The starting design is an 88-residue minibinder that rests its second and third helices against a mostly helical surface of its target, a DUF1844 domain-containing protein from Bacteroidota. All structures and binding outcomes here are computed predictions, not laboratory measurements.

Target sequence: MKLPVFKNLAKNVSIEAMETALEVLEVYADSPAVKEPEQEVIGEMISNICGAMEMKQMMEEEGLDERTAANTFMQRVMGSIDK

Starting design: MSKQDLKDLARLEELLPQMQKAYAQAKADVKANGGLSEKEKAKALWNAPKILRIAVRIGPKSDEPKVQALAREVLLTYFRMWVYLFNN

The two are predicted to dock like this:
């Protein structure tokens, strides 16, 4: 999870554009020409894009600025891990 | 609730236990080995992007609160696993 990438995507990229990027990356990663190290990088990209989409949805639903939304997202994640 | 909402709910009810099982397995592996390498962490997370992508596609498109909540729980379970692995 790369928080600066996360924030930059949520701030600058629409949810629709991020969904399209996920479709492209999934098809790309399915090619037999794409080897395991590349698939691992693509998997991380997909994961960060998914997190950014959730953060942007929070911003839009709750009227939160980017920093507040990122902090709220992390609190929801971290709040269940302390066990 | 629409027919699409019922399908989405059923899909997410299938996916959430799968994500929860992946997280439980990751915890067990960390405990058994005293930690995981970066490659082992990446492998543990590899199948989860497919599940995560389904959840993030369903949630924003639904007006049904139950669907939205379940999609969010799938996503949060994934990121809880990620943070756990990064810290161990």
């Amino acid at each position: 999870m790369k928080l600066p990438v996360f924030k930059n995507l949520a701030k600058n990229v629409s949810i629709e554009a991020m969904e399209t990027a996920l479709e492209v990356l999934e098809v790309y990663a399915d090619s037999p020409a794409v080897k395991e190290p590349e698939q691992e990088v693509i998997g991380e990209m997909i994961s960060n894009i998914c997190g950014a989409m959730e953060m942007k949805q929070m911003m839009e639903e709750e009227g939160l600025d980017e920093r507040t939304a990122a902090n709220t997202f992390m609190q929801r994640v971290m709040g269940s891990i302390d066990k | 609730m629409s027919k699409q909402d019922l399908k989405d709910l059923a899909r997410l009810e299938e996916l959430l236990p799968q994500m929860q099982k992946a997280y439980a397995q990751a915890k067990a592996d960390v405990k058994a080995n005293g930690g995981l390498s970066e490659k082992e962490k990446a492998k543990a997370l590899w199948n989860a992007p497919k599940i995560l992508r389904i959840a993030v596609r369903i949630g924003p498109k639904s007006d049904e609160p139950k669907v939205q909540a379940l999609a969010r729980e799938v996503l949060l379970t994934y990121f809880r696993m990620w943070v756990y692995l990064f810290n161990n």

The binder's second helix runs past target I46, C50 and M53 and the acidic E19, E23 and E26, while its third meets target M1, E54, F73 and V77. Each variant is made from and compared with the reference, the best design so far.

## Variant 1: P60V

Binder P60, in the second helix, touches target Q57. With P60V, predicted binding rises, and the change is kept. Valine also reaches target I15 and M53, although the benefit may come simply from removing proline, which interrupts helical hydrogen bonding.

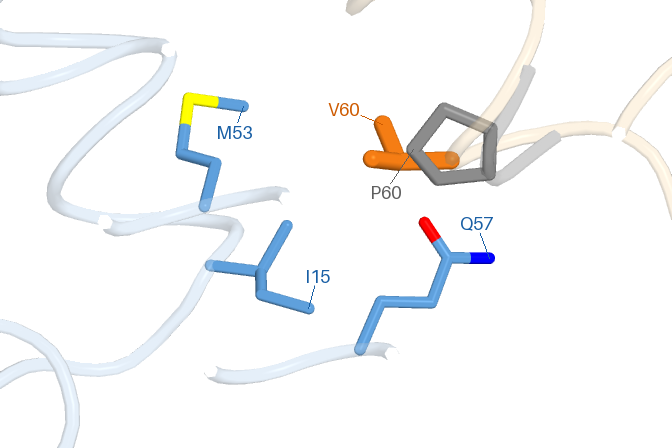
P60V, with the old side chain gray, the new one orange, and target I15, M53 and Q57 blue. In every panel, a dashed line is a polar contact in that particular model; some don't hold up in repeat predictions, and the text doesn't count them.

## Variant 2: R53A

Binder R53, in the same helix, contacts target L22 and forms a salt bridge with E26. With R53A, the binder is predicted to grip far better and becomes the reference. Alanine still touches target E26, while binder R57 takes over the bridge and the L22 contact. The two arginines may have been competing for one site.

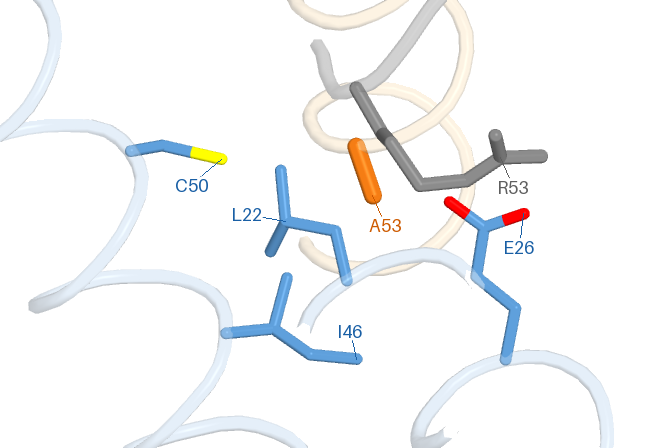
R53A beside target L22, E26, I46 and C50.

## Variant 3: L75Y

Binder L75, in the third helix, lies against target E54 and F73. For L75Y, modelled binding deteriorates sharply, so leucine stays. Tyrosine keeps both contacts and hydrogen-bonds to E54, but binder R72 loses its salt bridge to that residue, probably a poor exchange.

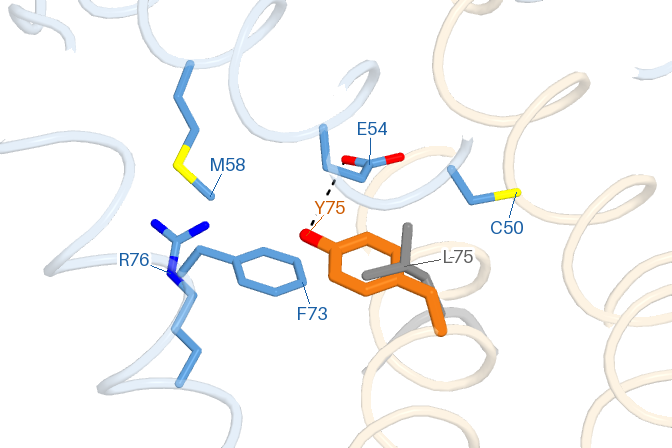
L75Y near target E54, F73 and R76.

## Variant 4: W46F, P49A, W82Y

In the reference, binder W46 touches target E36, binder P49 meets target G43 and I46, and binder W82 contacts target M1. The variant's predicted binding is judged better, and all three changes carry forward.

In the second helix, F46 settles against target A29, Q39 and I42, and A49 retains target I46. In the third, Y82 hydrogen-bonds to target E44 and the M1 backbone. Better aromatic fit, proline removal and the new hydroxyl could each contribute, but their effects are not separated.

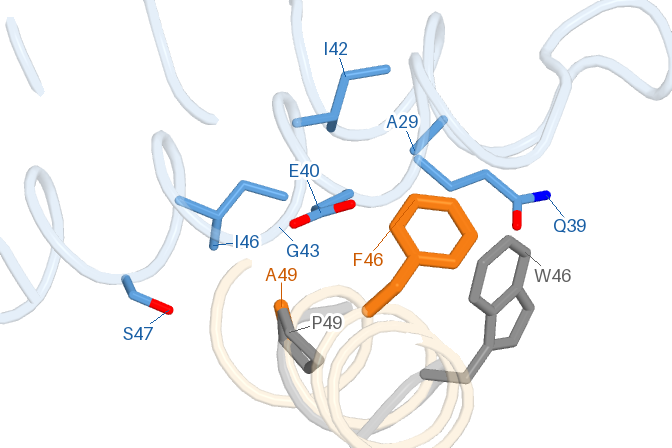
W46F and P49A with target A29, Q39, I42 and I46.

## Variant 5: L52F, R57N, V60Y

Binder L52 touches target C50, binder R57 bridges to target E19, E23 and E26, and binder V60 meets target I15, E19 and M53. Together, these changes send predicted binding far below the reference, and none is kept. F52 and Y60 preserve the earlier contacts, but N57 holds only target L22. Losing charge pairing at the acidic patch is a likely cost, though the bulkier rings may share responsibility.

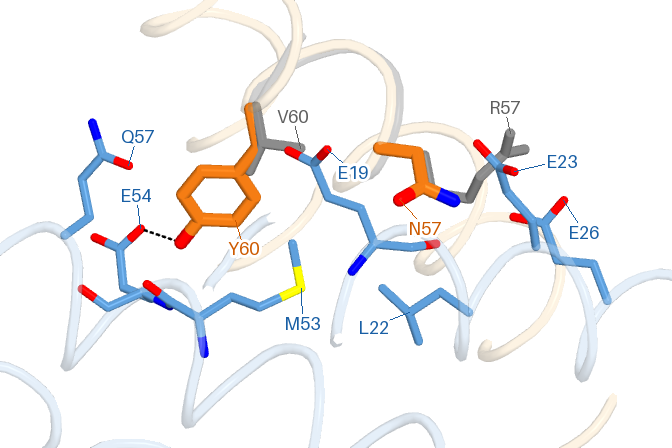
V60Y and R57N with target E19, E23, E26 and M53.

## Variant 6: A49L, L52D, R57Y

Binder A49 and L52 rest on target I46 and C50, respectively, while R57 pairs with the acidic patch. With these changes, the binder is expected to grip far worse, and the reference stands. L49 adds target G43 and S47, but D52 only grazes C50 and Y57 forms no salt bridges. Both the lost positive charge and a carboxylate on a nonpolar surface plausibly hurt.

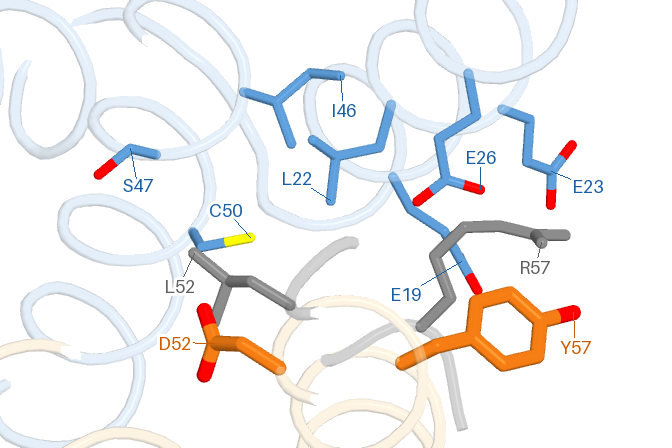
R57Y and L52D with target E19, E23, E26 and C50.

## Variant 7: Y23F, I54Q, Y82R

Binder Y23, in the first helix, brushes target I81. Binder I54 touches target E26, and binder Y82 bonds to target M1 and E44. Predicted binding holds steady, and the changes are not adopted. F23 has no lasting target contact and Q54 very little. R82 forms a salt bridge with target E44 and a hydrogen bond with S47, perhaps replacing what tyrosine supplied.

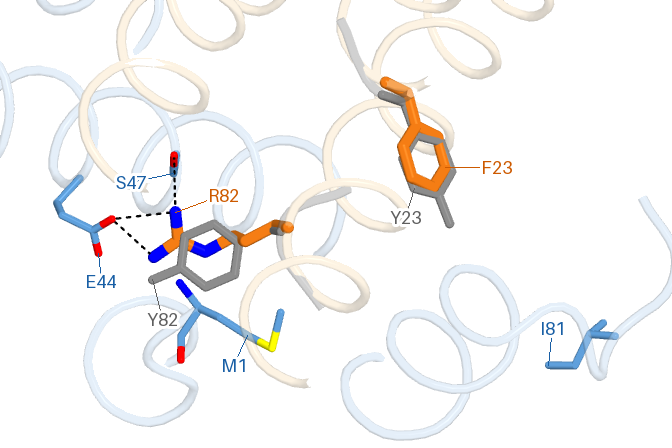
Y82R and Y23F with target M1, E44, S47 and I81.

## Variant 8: F79L

Binder F79, in the third helix, sits among target M1, S47, G51, F73 and V77. The F79L variant is predicted to bind worse, so phenylalanine stays. Leucine reaches only M1, and binder R80 and V83 also lose contacts. The broad ring appears to fill a space that leucine cannot span.

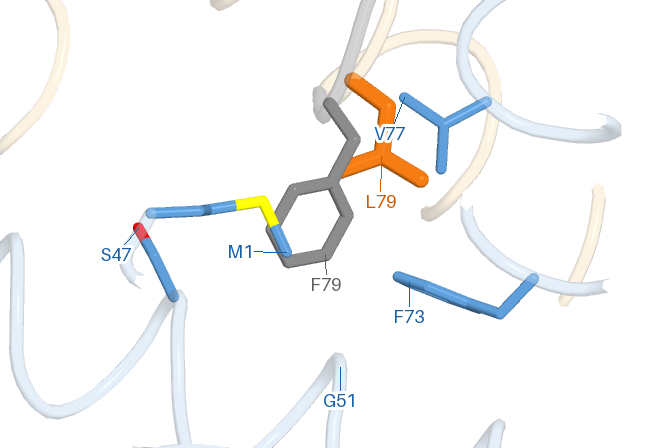
F79L among target M1, S47, G51, F73 and V77.

## Variant 9: V60A

Binder V60 contacts target I15, E19 and M53. V60A leaves computed binding about level, and valine is retained. Alanine makes only glancing contacts, suggesting that the earlier gain here owes more to removing proline than to valine's packing.

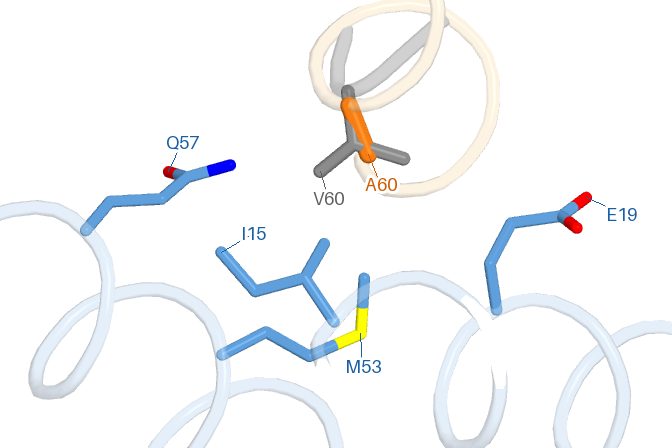
V60A near target I15, E19, M53 and Q57.

## Variant 10: Y23F, K39L, A53L

Binder Y23 skims target I81, binder K39 bridges to target E36, and binder A53 lightly meets target L22, I46 and C50. With these changes, the modelled grip is about the same, and the reference stands. F23 loses contact and L39 touches E36 without charge pairing, while L53 fits against target L22, L25, E26 and I46. Position 53 apparently has room for leucine, although gains and losses could cancel.

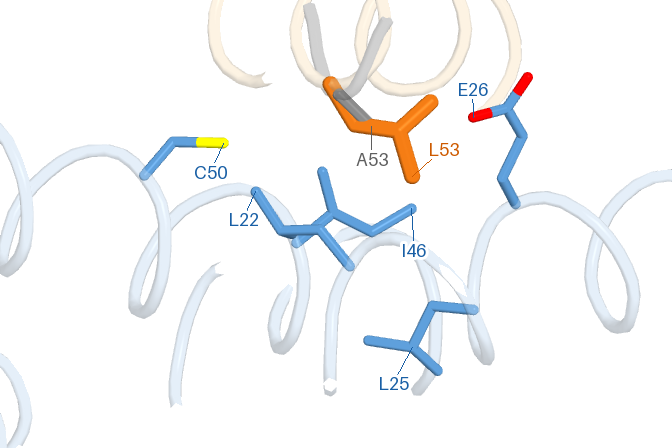
A53L among target L22, L25, E26, I46 and C50.

## Variant 11: Y23F

Binder Y23, with its faint contact to target I81, now changes alone. For Y23F, predicted binding holds steady, and tyrosine stays. Phenylalanine makes no consistent target contact, so the hydroxyl seems to matter little at this peripheral site.

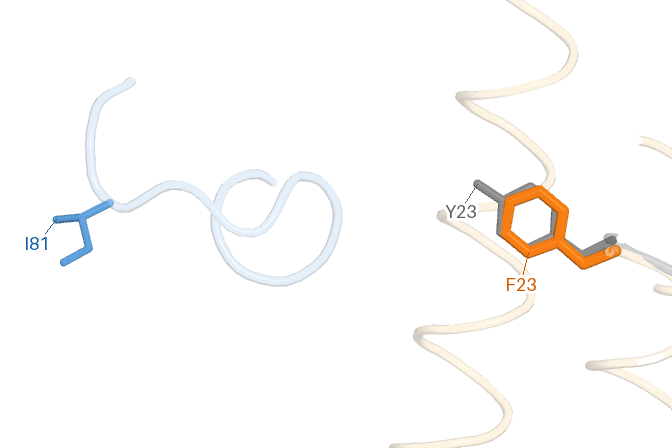
Y23F with target I81.

## Variant 12: F46S, L75Y, Y82F

Binder F46 lies against target A29, Q39 and I42, binder L75 touches target E54, and binder Y82 bonds to target M1 and E44. The variant's computed binding is judged far worse, and it is set aside. S46 makes little contact, F82 loses the hydrogen bonds, and Y75 again bonds to E54. L75Y was very costly alone, so the contribution of the other changes is uncertain.

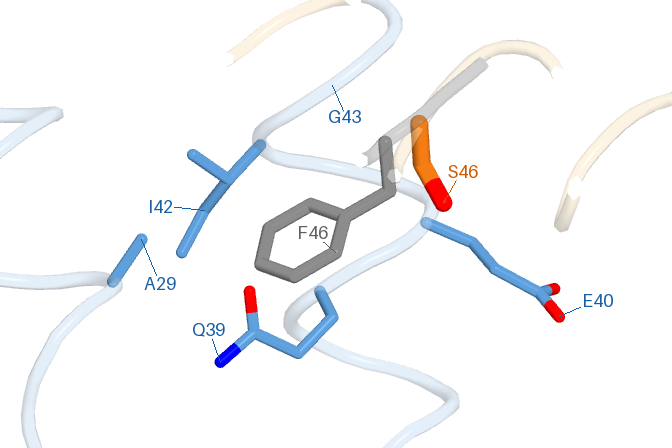
F46S near target A29, Q39, E40, I42 and G43.

## Variant 13: F46S, L76D, F79W

Binder F46 covers target A29, Q39 and I42, binder L76 meets target R76 and V77, and binder F79 spans the site around target G51 and F73. These changes lower predicted binding and are dropped. S46 and D76 largely disengage, while W79 keeps target M1, F73 and V77 but loses S47 and G51. Reduced nonpolar packing is a likely cause, though no single change can be blamed.

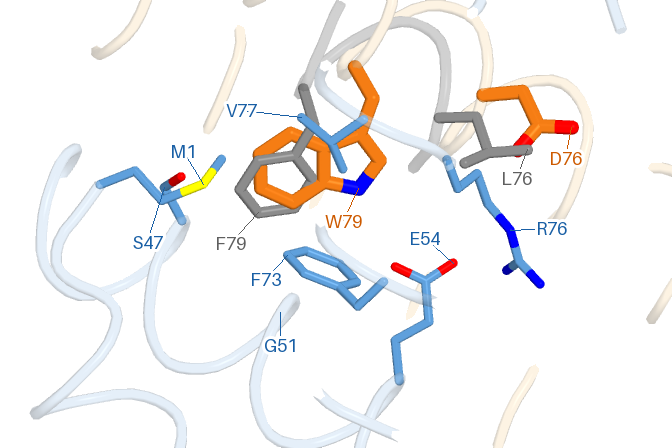
F79W and L76D with target M1, F73, R76 and V77.

## Variant 14: R57A, V60S, F79I

Binder R57 pairs with the acidic patch, binder V60 touches target I15, E19 and M53, and binder F79 fills the site beside target F73. With these changes, the predicted grip is far worse, and the reference stands. A57 loses the salt bridges, and I79 no longer reaches target S47 or G51. A hydrogen bond from S60 to target E19 apparently cannot offset losses on both helices.

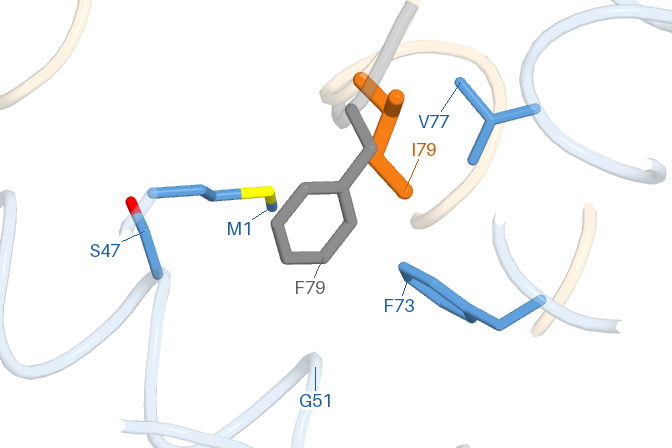
F79I among target M1, S47, G51, F73 and V77.

## Variant 15: Y82K

Binder Y82 hydrogen-bonds to target E44 and the M1 backbone. The Y82K variant's predicted binding is judged equivalent, and tyrosine stays. Lysine touches M1 and forms a salt bridge with E44, as arginine did, suggesting that either kind of polar pairing serves.

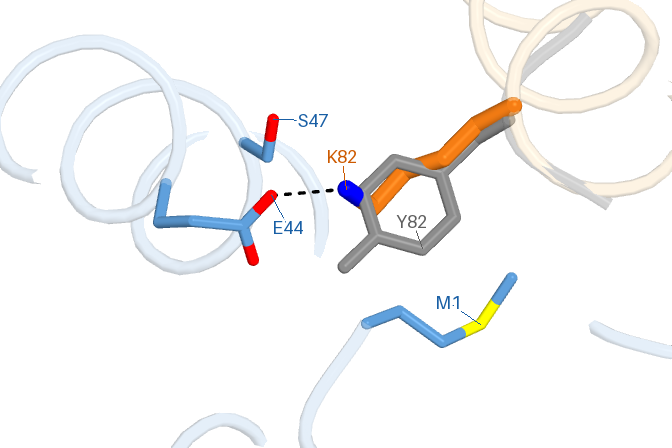
Y82K with target M1, E44 and S47.

## Variant 16: A42R

Binder A42, in the second helix, touches target E40. A42R leaves modelled binding essentially flat and is not kept. Arginine adds a salt bridge to E40, and the contacts do not explain why this brings no gain.

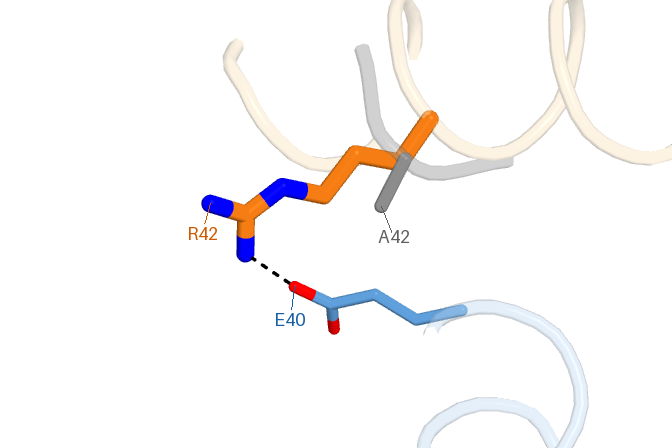
A42R beside target E40.

## The resulting design

The best design overall is variant 4, carrying W46F, P49A, R53A, P60V and W82Y. It is predicted to bind far better than the start, and its interface is modelled with confidence.

Final design: MSKQDLKDLARLEELLPQMQKAYAQAKADVKANGGLSEKEKAKALFNAAKILAIAVRIGVKSDEPKVQALAREVLLTYFRMYVYLFNN

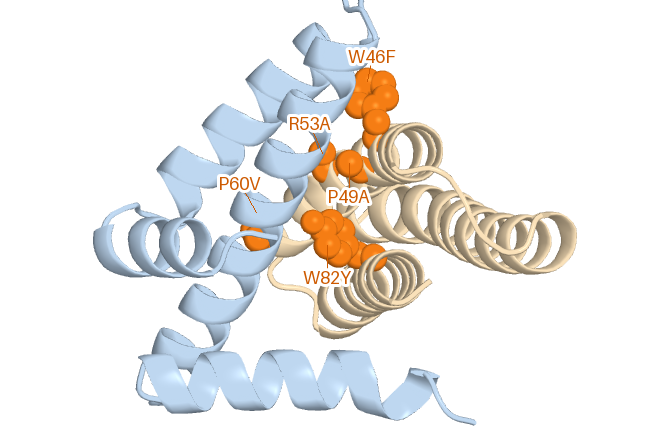
The final complex, with the target pale blue, the binder pale orange, and side chains that differ from the start as orange spheres.

## What the predictions favor

On the binder's second helix, the predictions favor arginine at 57 facing target E19, E23 and E26, leucine at 52 against target C50, and phenylalanine at 46 against target A29, Q39 and I42. These preferences, like alanine at 49, rest on combined changes. Single changes support alanine over arginine at 53, and valine or alanine over proline at 60.

On the third helix, they favor phenylalanine at 79, reaching from target S47 and G51 to F73 and V77, and leucine at 75 beside target E54. Position 82 accepts tyrosine, lysine or apparently arginine, each touching target M1 and pairing with E44.

The clearest things to avoid are tyrosine at 75, leucine at 79, arginine at 53 and proline at 60. Neutral residues at 57, serine at 46 and aspartate at 52 or 76 appear only in combinations with poorer predicted binding. An added hydrogen bond or salt bridge does not by itself ensure a predicted gain.